# Designing a minibinder for a Streptomyces profilin family protein

The target is a profilin family protein from Streptomyces virginiae.

Target sequence: MVTPFETHAGTLEALAIGGVDGNLYGTSDRSSWLPSQAELRGIVTTLTKKEAEAQLVVQGERFVVVNRDDRQVVGKNSAKAILAVATAKIVLIARVDESSVKKTPQALAVLGRRASHYASNGY

Starting binder: EYTLEEYFDEFDLFIDRFLEFMIGGKFVVFYFNPDEVSIDYEFKDPDADTEEFEEAFERIRREFLR

Predicted starting complex, target first:
């Protein structure tokens, strides 16, 4: 039986929160979604600079950048998608696993709403 | 058990308090688990003076995770 919570909103498989300063603040999955400082800085560069990075990396796993907009990026590989959105101070970095790949637009919307919450609070 | 979105909506004020604290330059990483409805933390500098953070964490925890 599927619980209401699982049916309702299981679009993000993992979420990490960092700063545009390159420091990691938190993660929902310390074993599989824990970017290094160098990896986080690469994500920040892609989100904040005009020059696009061709790839994003988290825990050594590579994602090809397939879409980039104002302070948001989508990366993909054969199994997963990475979604990242930045505010003035915070970077949200989410993973959508293969079983949820069709939910990537919904996942980006979820991430965007969370980023807007922090932006409205001055972050 | 919560989805990630539901967890952040339900505990948004609690998490906002931690983000404010962490943006202040502490070498602390928090670990959140929507399935178990829990939060934990780890200092990334083992030599850091942690007393101020630990006191703040417990005060915030009592306010929100009852």
């Amino acid at each position: 039986m599927v619980t209401p919570f699982e049916t309702h909103a299981g679009t993000l498989e993992a979420l990490a929160i960092g700063g545009v300063d390159g420091n990691l603040y938190g993660t929902s999955d310390r074993s599989s979604w824990l970017p290094s400082q160098a990896e986080l800085r690469g994500i920040v560069t892609t989100l904040t600079k005009k020059e696009a990075e061709a790839q994003l990396v988290v825990q050594g796993e590579r994602f090809v950048v397939v879409n980039r907009d104002d302070r948001q990026v989508v990366g993909k590989n054969s199994a997963k998608a990475i979604l990242a959105v930045a505010t003035a101070k915070i970077v949200l970095i989410a993973r959508v696993d293969e079983s949820s790949v069709k939910k990537t637009p919904q996942a980006l919307a979820v991430l965007g709403r969370r980023a807007s919450h922090y932006a409205s609070n001055g972050y | 058990e919560y989805t990630l979105e539901e967890y952040f909506d339900e505990f948004d004020l609690f998490i906002d308090r931690f983000l404010e604290f962490m943006i202040g330059g502490k070498f602390v990483v928090f670990y959140f688990n929507p399935d178990e409805v829990s939060i934990d933390y780890e200092f990334k500098d083992p030599d850091a003076d942690t007393e101020e953070f630990e006191e703040a964490f417990e005060r915030i925890r009592r306010e929100f995770l009852r």

Every structure and every change in binding described here is predicted, not measured.

## Design 1

Q: How does V29->T + A56->I change the binder's affinity for the target?

A: It probably lowers it, so the starting binder remains the current lead. In the binder's first strand, V29 rests against target L24 and Y25. Threonine trades that packing for a hydrogen bond to the L24 backbone, and neighboring binder F30 loses some packing too. Position 56, in the second helix, has no lasting target contact either way. Either substitution could be responsible.

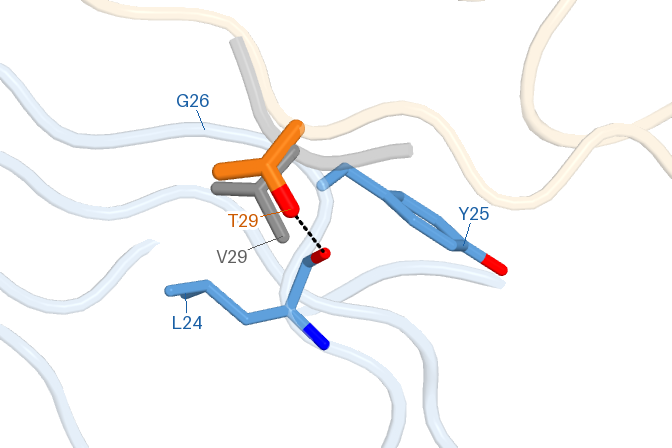
V29->T beside target L24, Y25 and G26, with the old side chain gray, the new one orange and target residues blue. Only one of the repeated predictions is pictured each time, with dashes for its possible hydrogen bonds; the text counts only contacts that most of the models share.

## Design 2

Q: Does Y7->D + F30->I improve complementarity at the interface?

A: Yes, predicted binding improves, and this becomes the current lead. Binder loop residue Y7 has no stable contact, whereas the negatively charged aspartate forms a salt bridge with target R113 and a backbone hydrogen bond to R114. In the first strand, I30 gives up phenylalanine's packing against target I17, Y25 and G26 but keeps its backbone hydrogen bonds with Y25 and T27. The binder also shifts, and neither substitution can be credited alone.

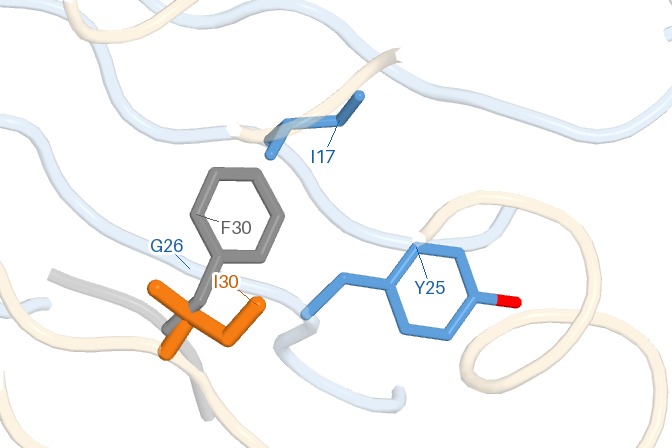
F30->I beside target I17, Y25 and G26.

## Design 3

Q: Is the I30->P + D40->V variant an improvement over the current lead?

A: No, it is predicted to be a large step backward, with no reliable bound arrangement. Proline lacks a backbone amide hydrogen, so it plausibly breaks the pairing of binder position 30 with target Y25 and T27. Binder D40, in the second strand, only grazes target R30, though its replacement may also matter.

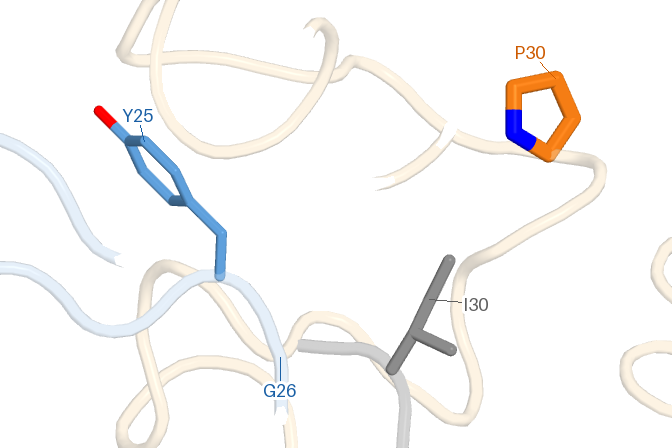
I30->P, laid onto the earlier design's pose, beside target Y25 and G26.

## Design 4

Q: How does F32->L change affinity?

A: It probably lowers it sharply. Like phenylalanine, leucine at this first-strand position touches target F5 and S28 and pairs with the backbone of T27 and R30. Elsewhere, binder D7 and N33 lose packing against target R113 and R30. The contacts hardly explain so large a drop, but an aromatic ring may fit target F5 better.

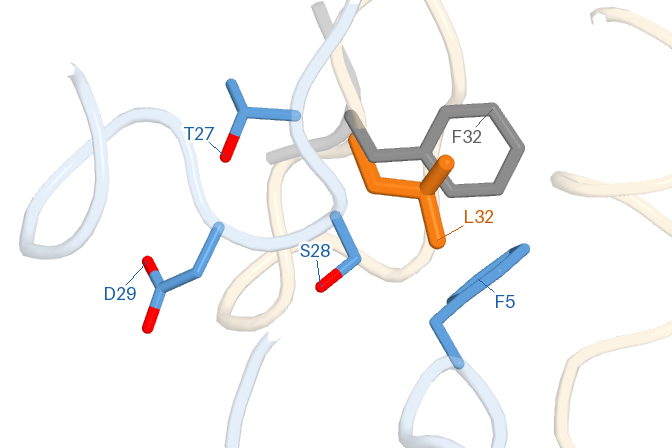
F32->L beside target F5, T27, S28 and D29.

## Design 5

Q: Does I23->K + D40->P give a better fit to the target?

A: No, predicted binding is far worse, and the binder cannot be placed with confidence. I23, in its first helix, sits against target Y25, I90 and Y123, a hydrophobic patch likely to disfavor lysine's charge. Proline may also distort the binder's second strand.

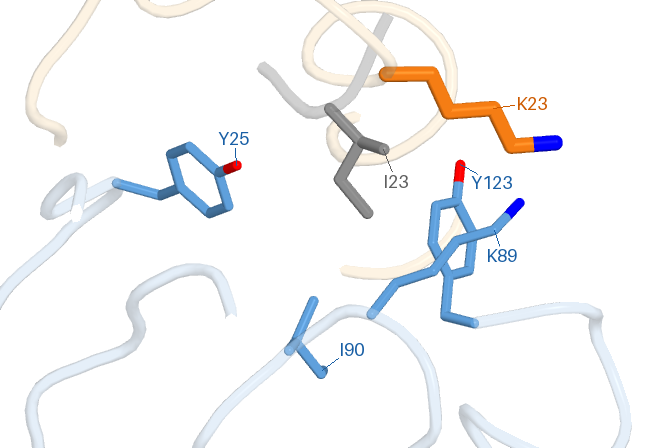
I23->K beside target Y25, K89, I90 and Y123.

## Design 6

Q: Does the F8->H + V37->A variant improve on the current lead?

A: No, it is a predicted step backward. Binder loop residue F8 lies against target R114 and H117, while the more polar histidine finds no steady partner. In the second strand, valine packs against target F5, which the shorter alanine scarcely reaches. Lost nonpolar contact at either site could explain the result.

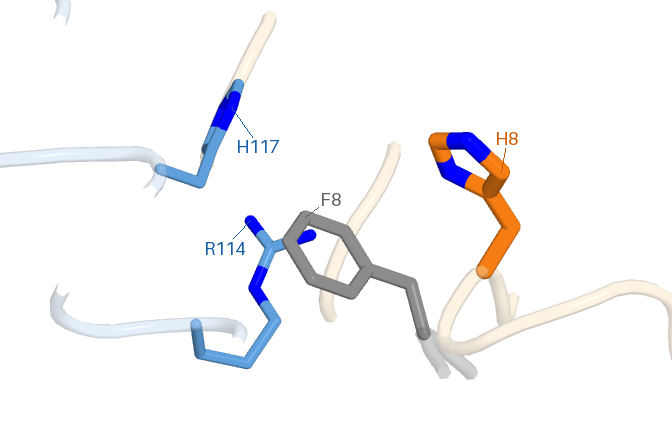
F8->H beside target R114 and H117.

## Design 7

Q: What does D12->L do to affinity?

A: It probably raises it, making this the current lead. In the first helix, leucine gives up aspartate's salt bridge with target R114 but still lies against that residue and also reaches target L15. Binder L4 gains packing with target L12, V110 and L111, while binder D7 loses its salt bridge. Hydrophobic coverage seems to be worth more here than the charge pairs.

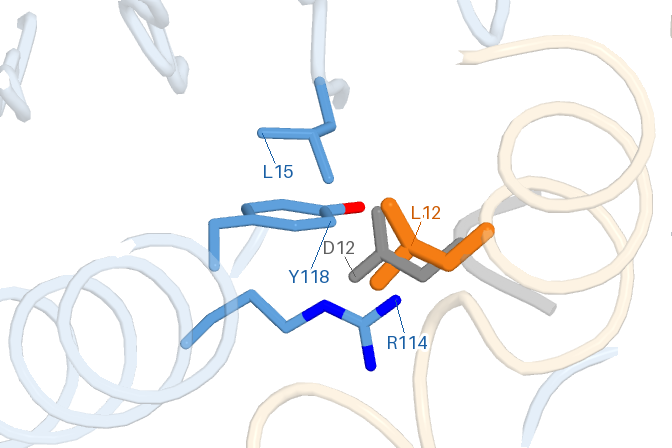
D12->L beside target L15, R114 and Y118.

## Design 8

Q: Does I30->L improve complementarity?

A: No, modelled binding worsens. The backbone hydrogen bonds with target Y25 and T27 persist, but binder F32 and V37 lose their packing against target F5. Isoleucine branches close to the backbone and favors strands more than leucine does, which may help position this part of the binder.

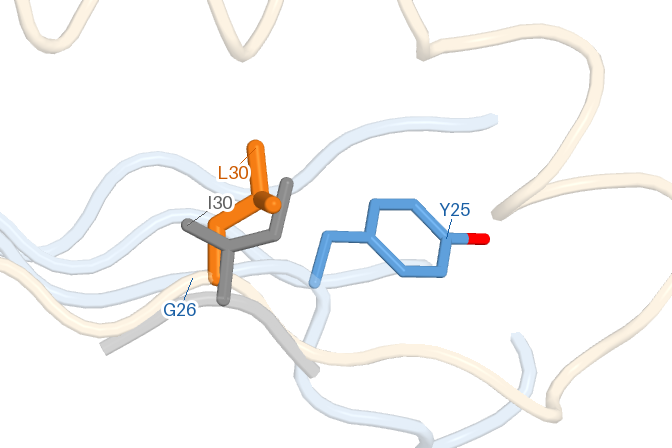
I30->L beside target Y25 and G26.

## Design 9

Q: Is the I30->Q + P34->F variant better than the current lead?

A: No, it is predicted to be much worse. The binder shifts, and glutamine loses isoleucine's backbone pairing with target Y25 and T27. In the loop after the first strand, P34 nestles against target F5 and D29, whereas the bulkier phenylalanine only brushes target T27. Either change could unseat the strand.

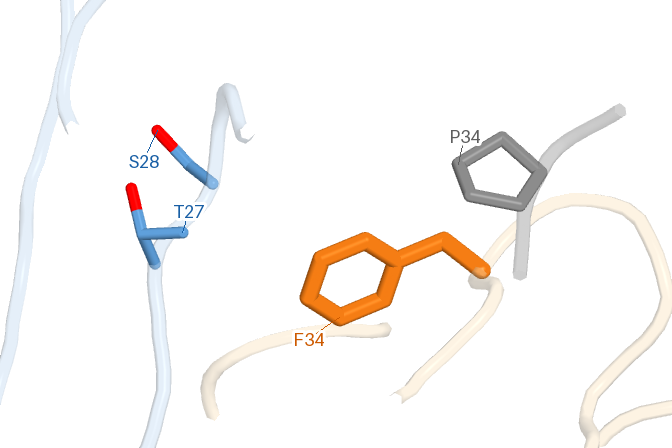
P34->F beside target T27 and S28, with the old binder laid onto the new pose.

## Design 10

Q: How does L4->S + I23->L change affinity?

A: It probably lowers it. Binder loop residue L4 contacts target L12, L15, V110, L111 and R114. Small, polar serine holds none of these, and the binder shifts. Leucine at 23 keeps isoleucine's contacts with target Y25, I90 and Y123, so serine is the likelier cause, though it is not tested alone.

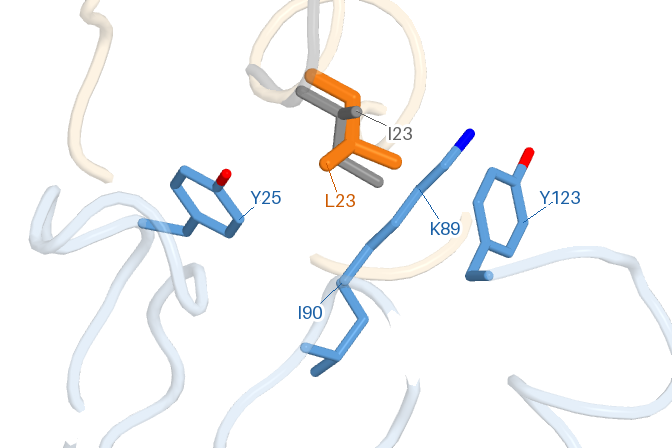
I23->L beside target Y25, K89, I90 and Y123.

## Design 11

Q: Does I15->L improve the fit at the interface?

A: No, predicted binding worsens greatly. Both side chains reach target I17 from the first helix, so the direct contact offers no explanation. Binder L4 and L19 lose packing with target L111 and I90, and binder E5 loses a salt bridge with target R114. Leucine's different shape may alter how the helix sits.

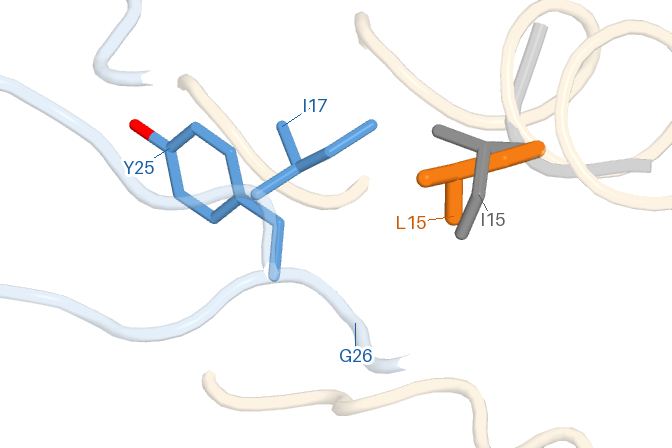
I15->L beside target I17, Y25 and G26.

## Design 12

Q: Is the S38->E variant an improvement over the current lead?

A: No, it is expected to bind less well. Serine in the second strand just brushes target F5, and glutamate makes no lasting contact. Binder E10 and F32 also lose packing with target P4 and F5. A larger, charged side chain may be unwelcome near this nonpolar loop.

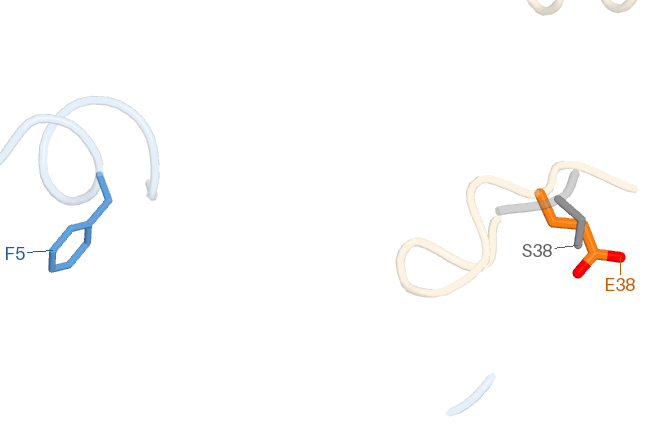
S38->E beside target F5.

## Design 13

Q: What does F8->K + F64->L do to affinity?

A: It probably lowers it. In the current lead, F8 lies against target L12, A14, L15 and S28, a mostly nonpolar surface. Lysine leaves that site and only skims target E6. In the second helix, F64 touches target P4, while leucine does not. The binder shifts, and the loss of either ring could be responsible.

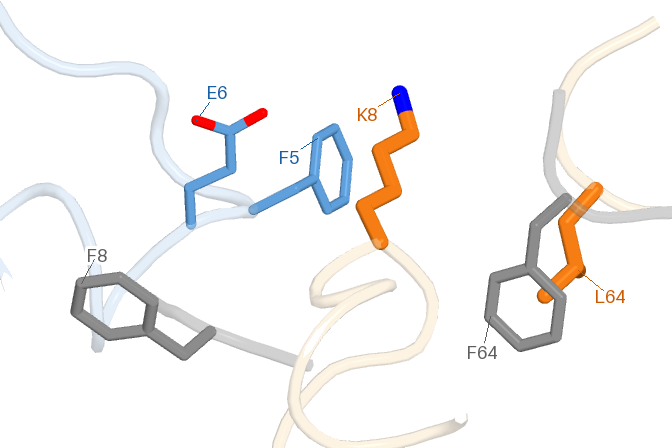
F8->K + F64->L beside target F5 and E6, with the old binder laid onto the new pose.

## Design 14

Q: Does F27->H + I30->N improve complementarity?

A: No, computed binding is far worse, and no dependable complex emerges. In the current lead, loop residue F27 leans on target N23, and I30 pairs with the backbone of target Y25 and T27. Asparagine forms strands poorly and may undo that pairing, although histidine could contribute.

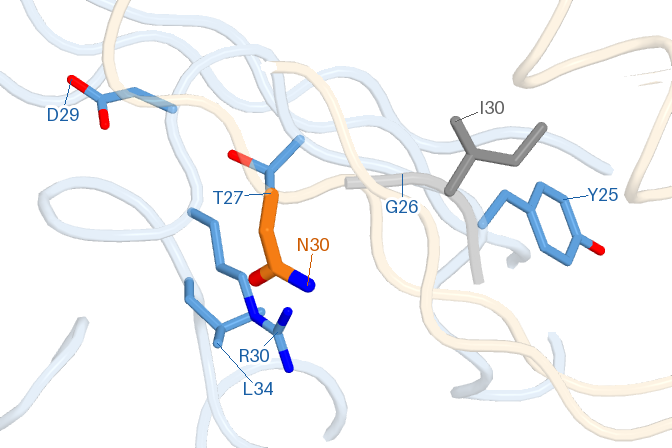
I30->N, laid onto the earlier design's pose, near target Y25, G26, T27 and R30.

## Design 15

Q: Does the E20->M + Y31->F variant improve on the current lead?

A: No, it is a large predicted setback. In the first helix, E20 makes only slight contact with target Y123, while methionine forms a backbone hydrogen bond to it. In the first strand, Y31 packs against target R30 and L34, whereas phenylalanine, lacking the hydroxyl, meets T27 and R30. Binder L4 and L19 lose some hydrophobic contacts as others appear elsewhere. These mixed changes do not clearly explain the drop.

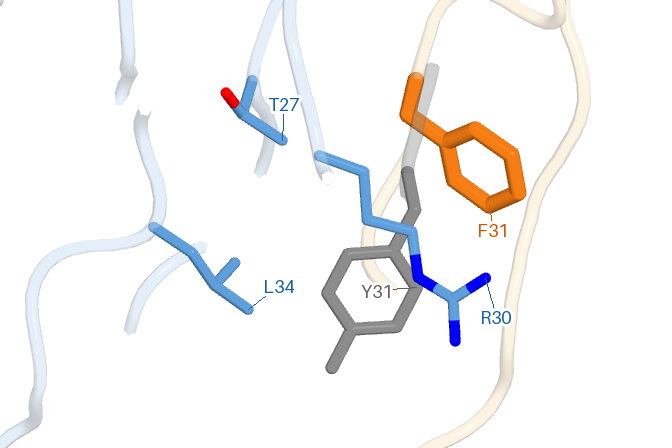
Y31->F beside target T27, R30 and L34.

## Design 16

Q: How does M22->F + V29->T change affinity?

A: It probably raises it, and this becomes the current lead. In the first helix, phenylalanine keeps methionine's contact with target Y25, now between two aromatic residues. Threonine retains valine's packing against target L24 and adds a hydrogen bond to its backbone. Binder E6 gains a salt bridge with target R113, and binder D7 hydrogen-bonds to the backbone of target L12, while binder L4 loses its packing. V29->T also appears in the weaker design 1, so its value may depend on context, or phenylalanine may supply the gain.

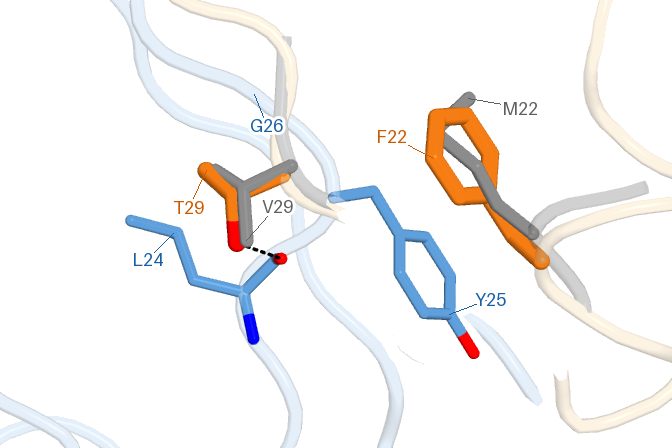
M22->F + V29->T beside target L24, Y25 and G26.

## What this target wants

Design 16 is the best overall, with a confidently modelled interface and far better predicted binding than the start. It carries Y7->D + D12->L + M22->F + V29->T + F30->I.

Final binder: EYTLEEDFDEFLLFIDRFLEFFIGGKFVTIYFNPDEVSIDYEFKDPDADTEEFEEAFERIRREFLR

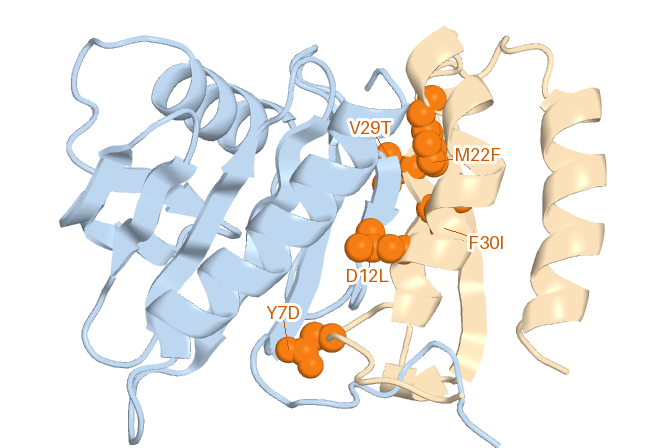
The final complex, with the target pale blue, the binder pale orange and side chains that differ from the start as orange spheres.

The predictions favor a binder strand paired with the backbone of target Y25, T27 and R30. Single substitutions support isoleucine at binder position 30 and phenylalanine at 32, the latter against target F5.

They also favor a hydrophobic helix face, with binder L12 and I15 covering target L15 and I17, and binder F22 and I23 against target Y25. Paired substitutions give less certain support for those last two positions, and for an aromatic F8, a hydrogen-bonding D7, and keeping Y31, P34 and V37 in the binder.

The predictions argue against proline or polar amides at binder position 30, lysine at 8 or 23, and glutamate at 38, although only the last is tested alone. Shape appears to matter alongside hydrophobicity: leucine improves predicted binding at 12 but weakens it at 15, 30 and 32.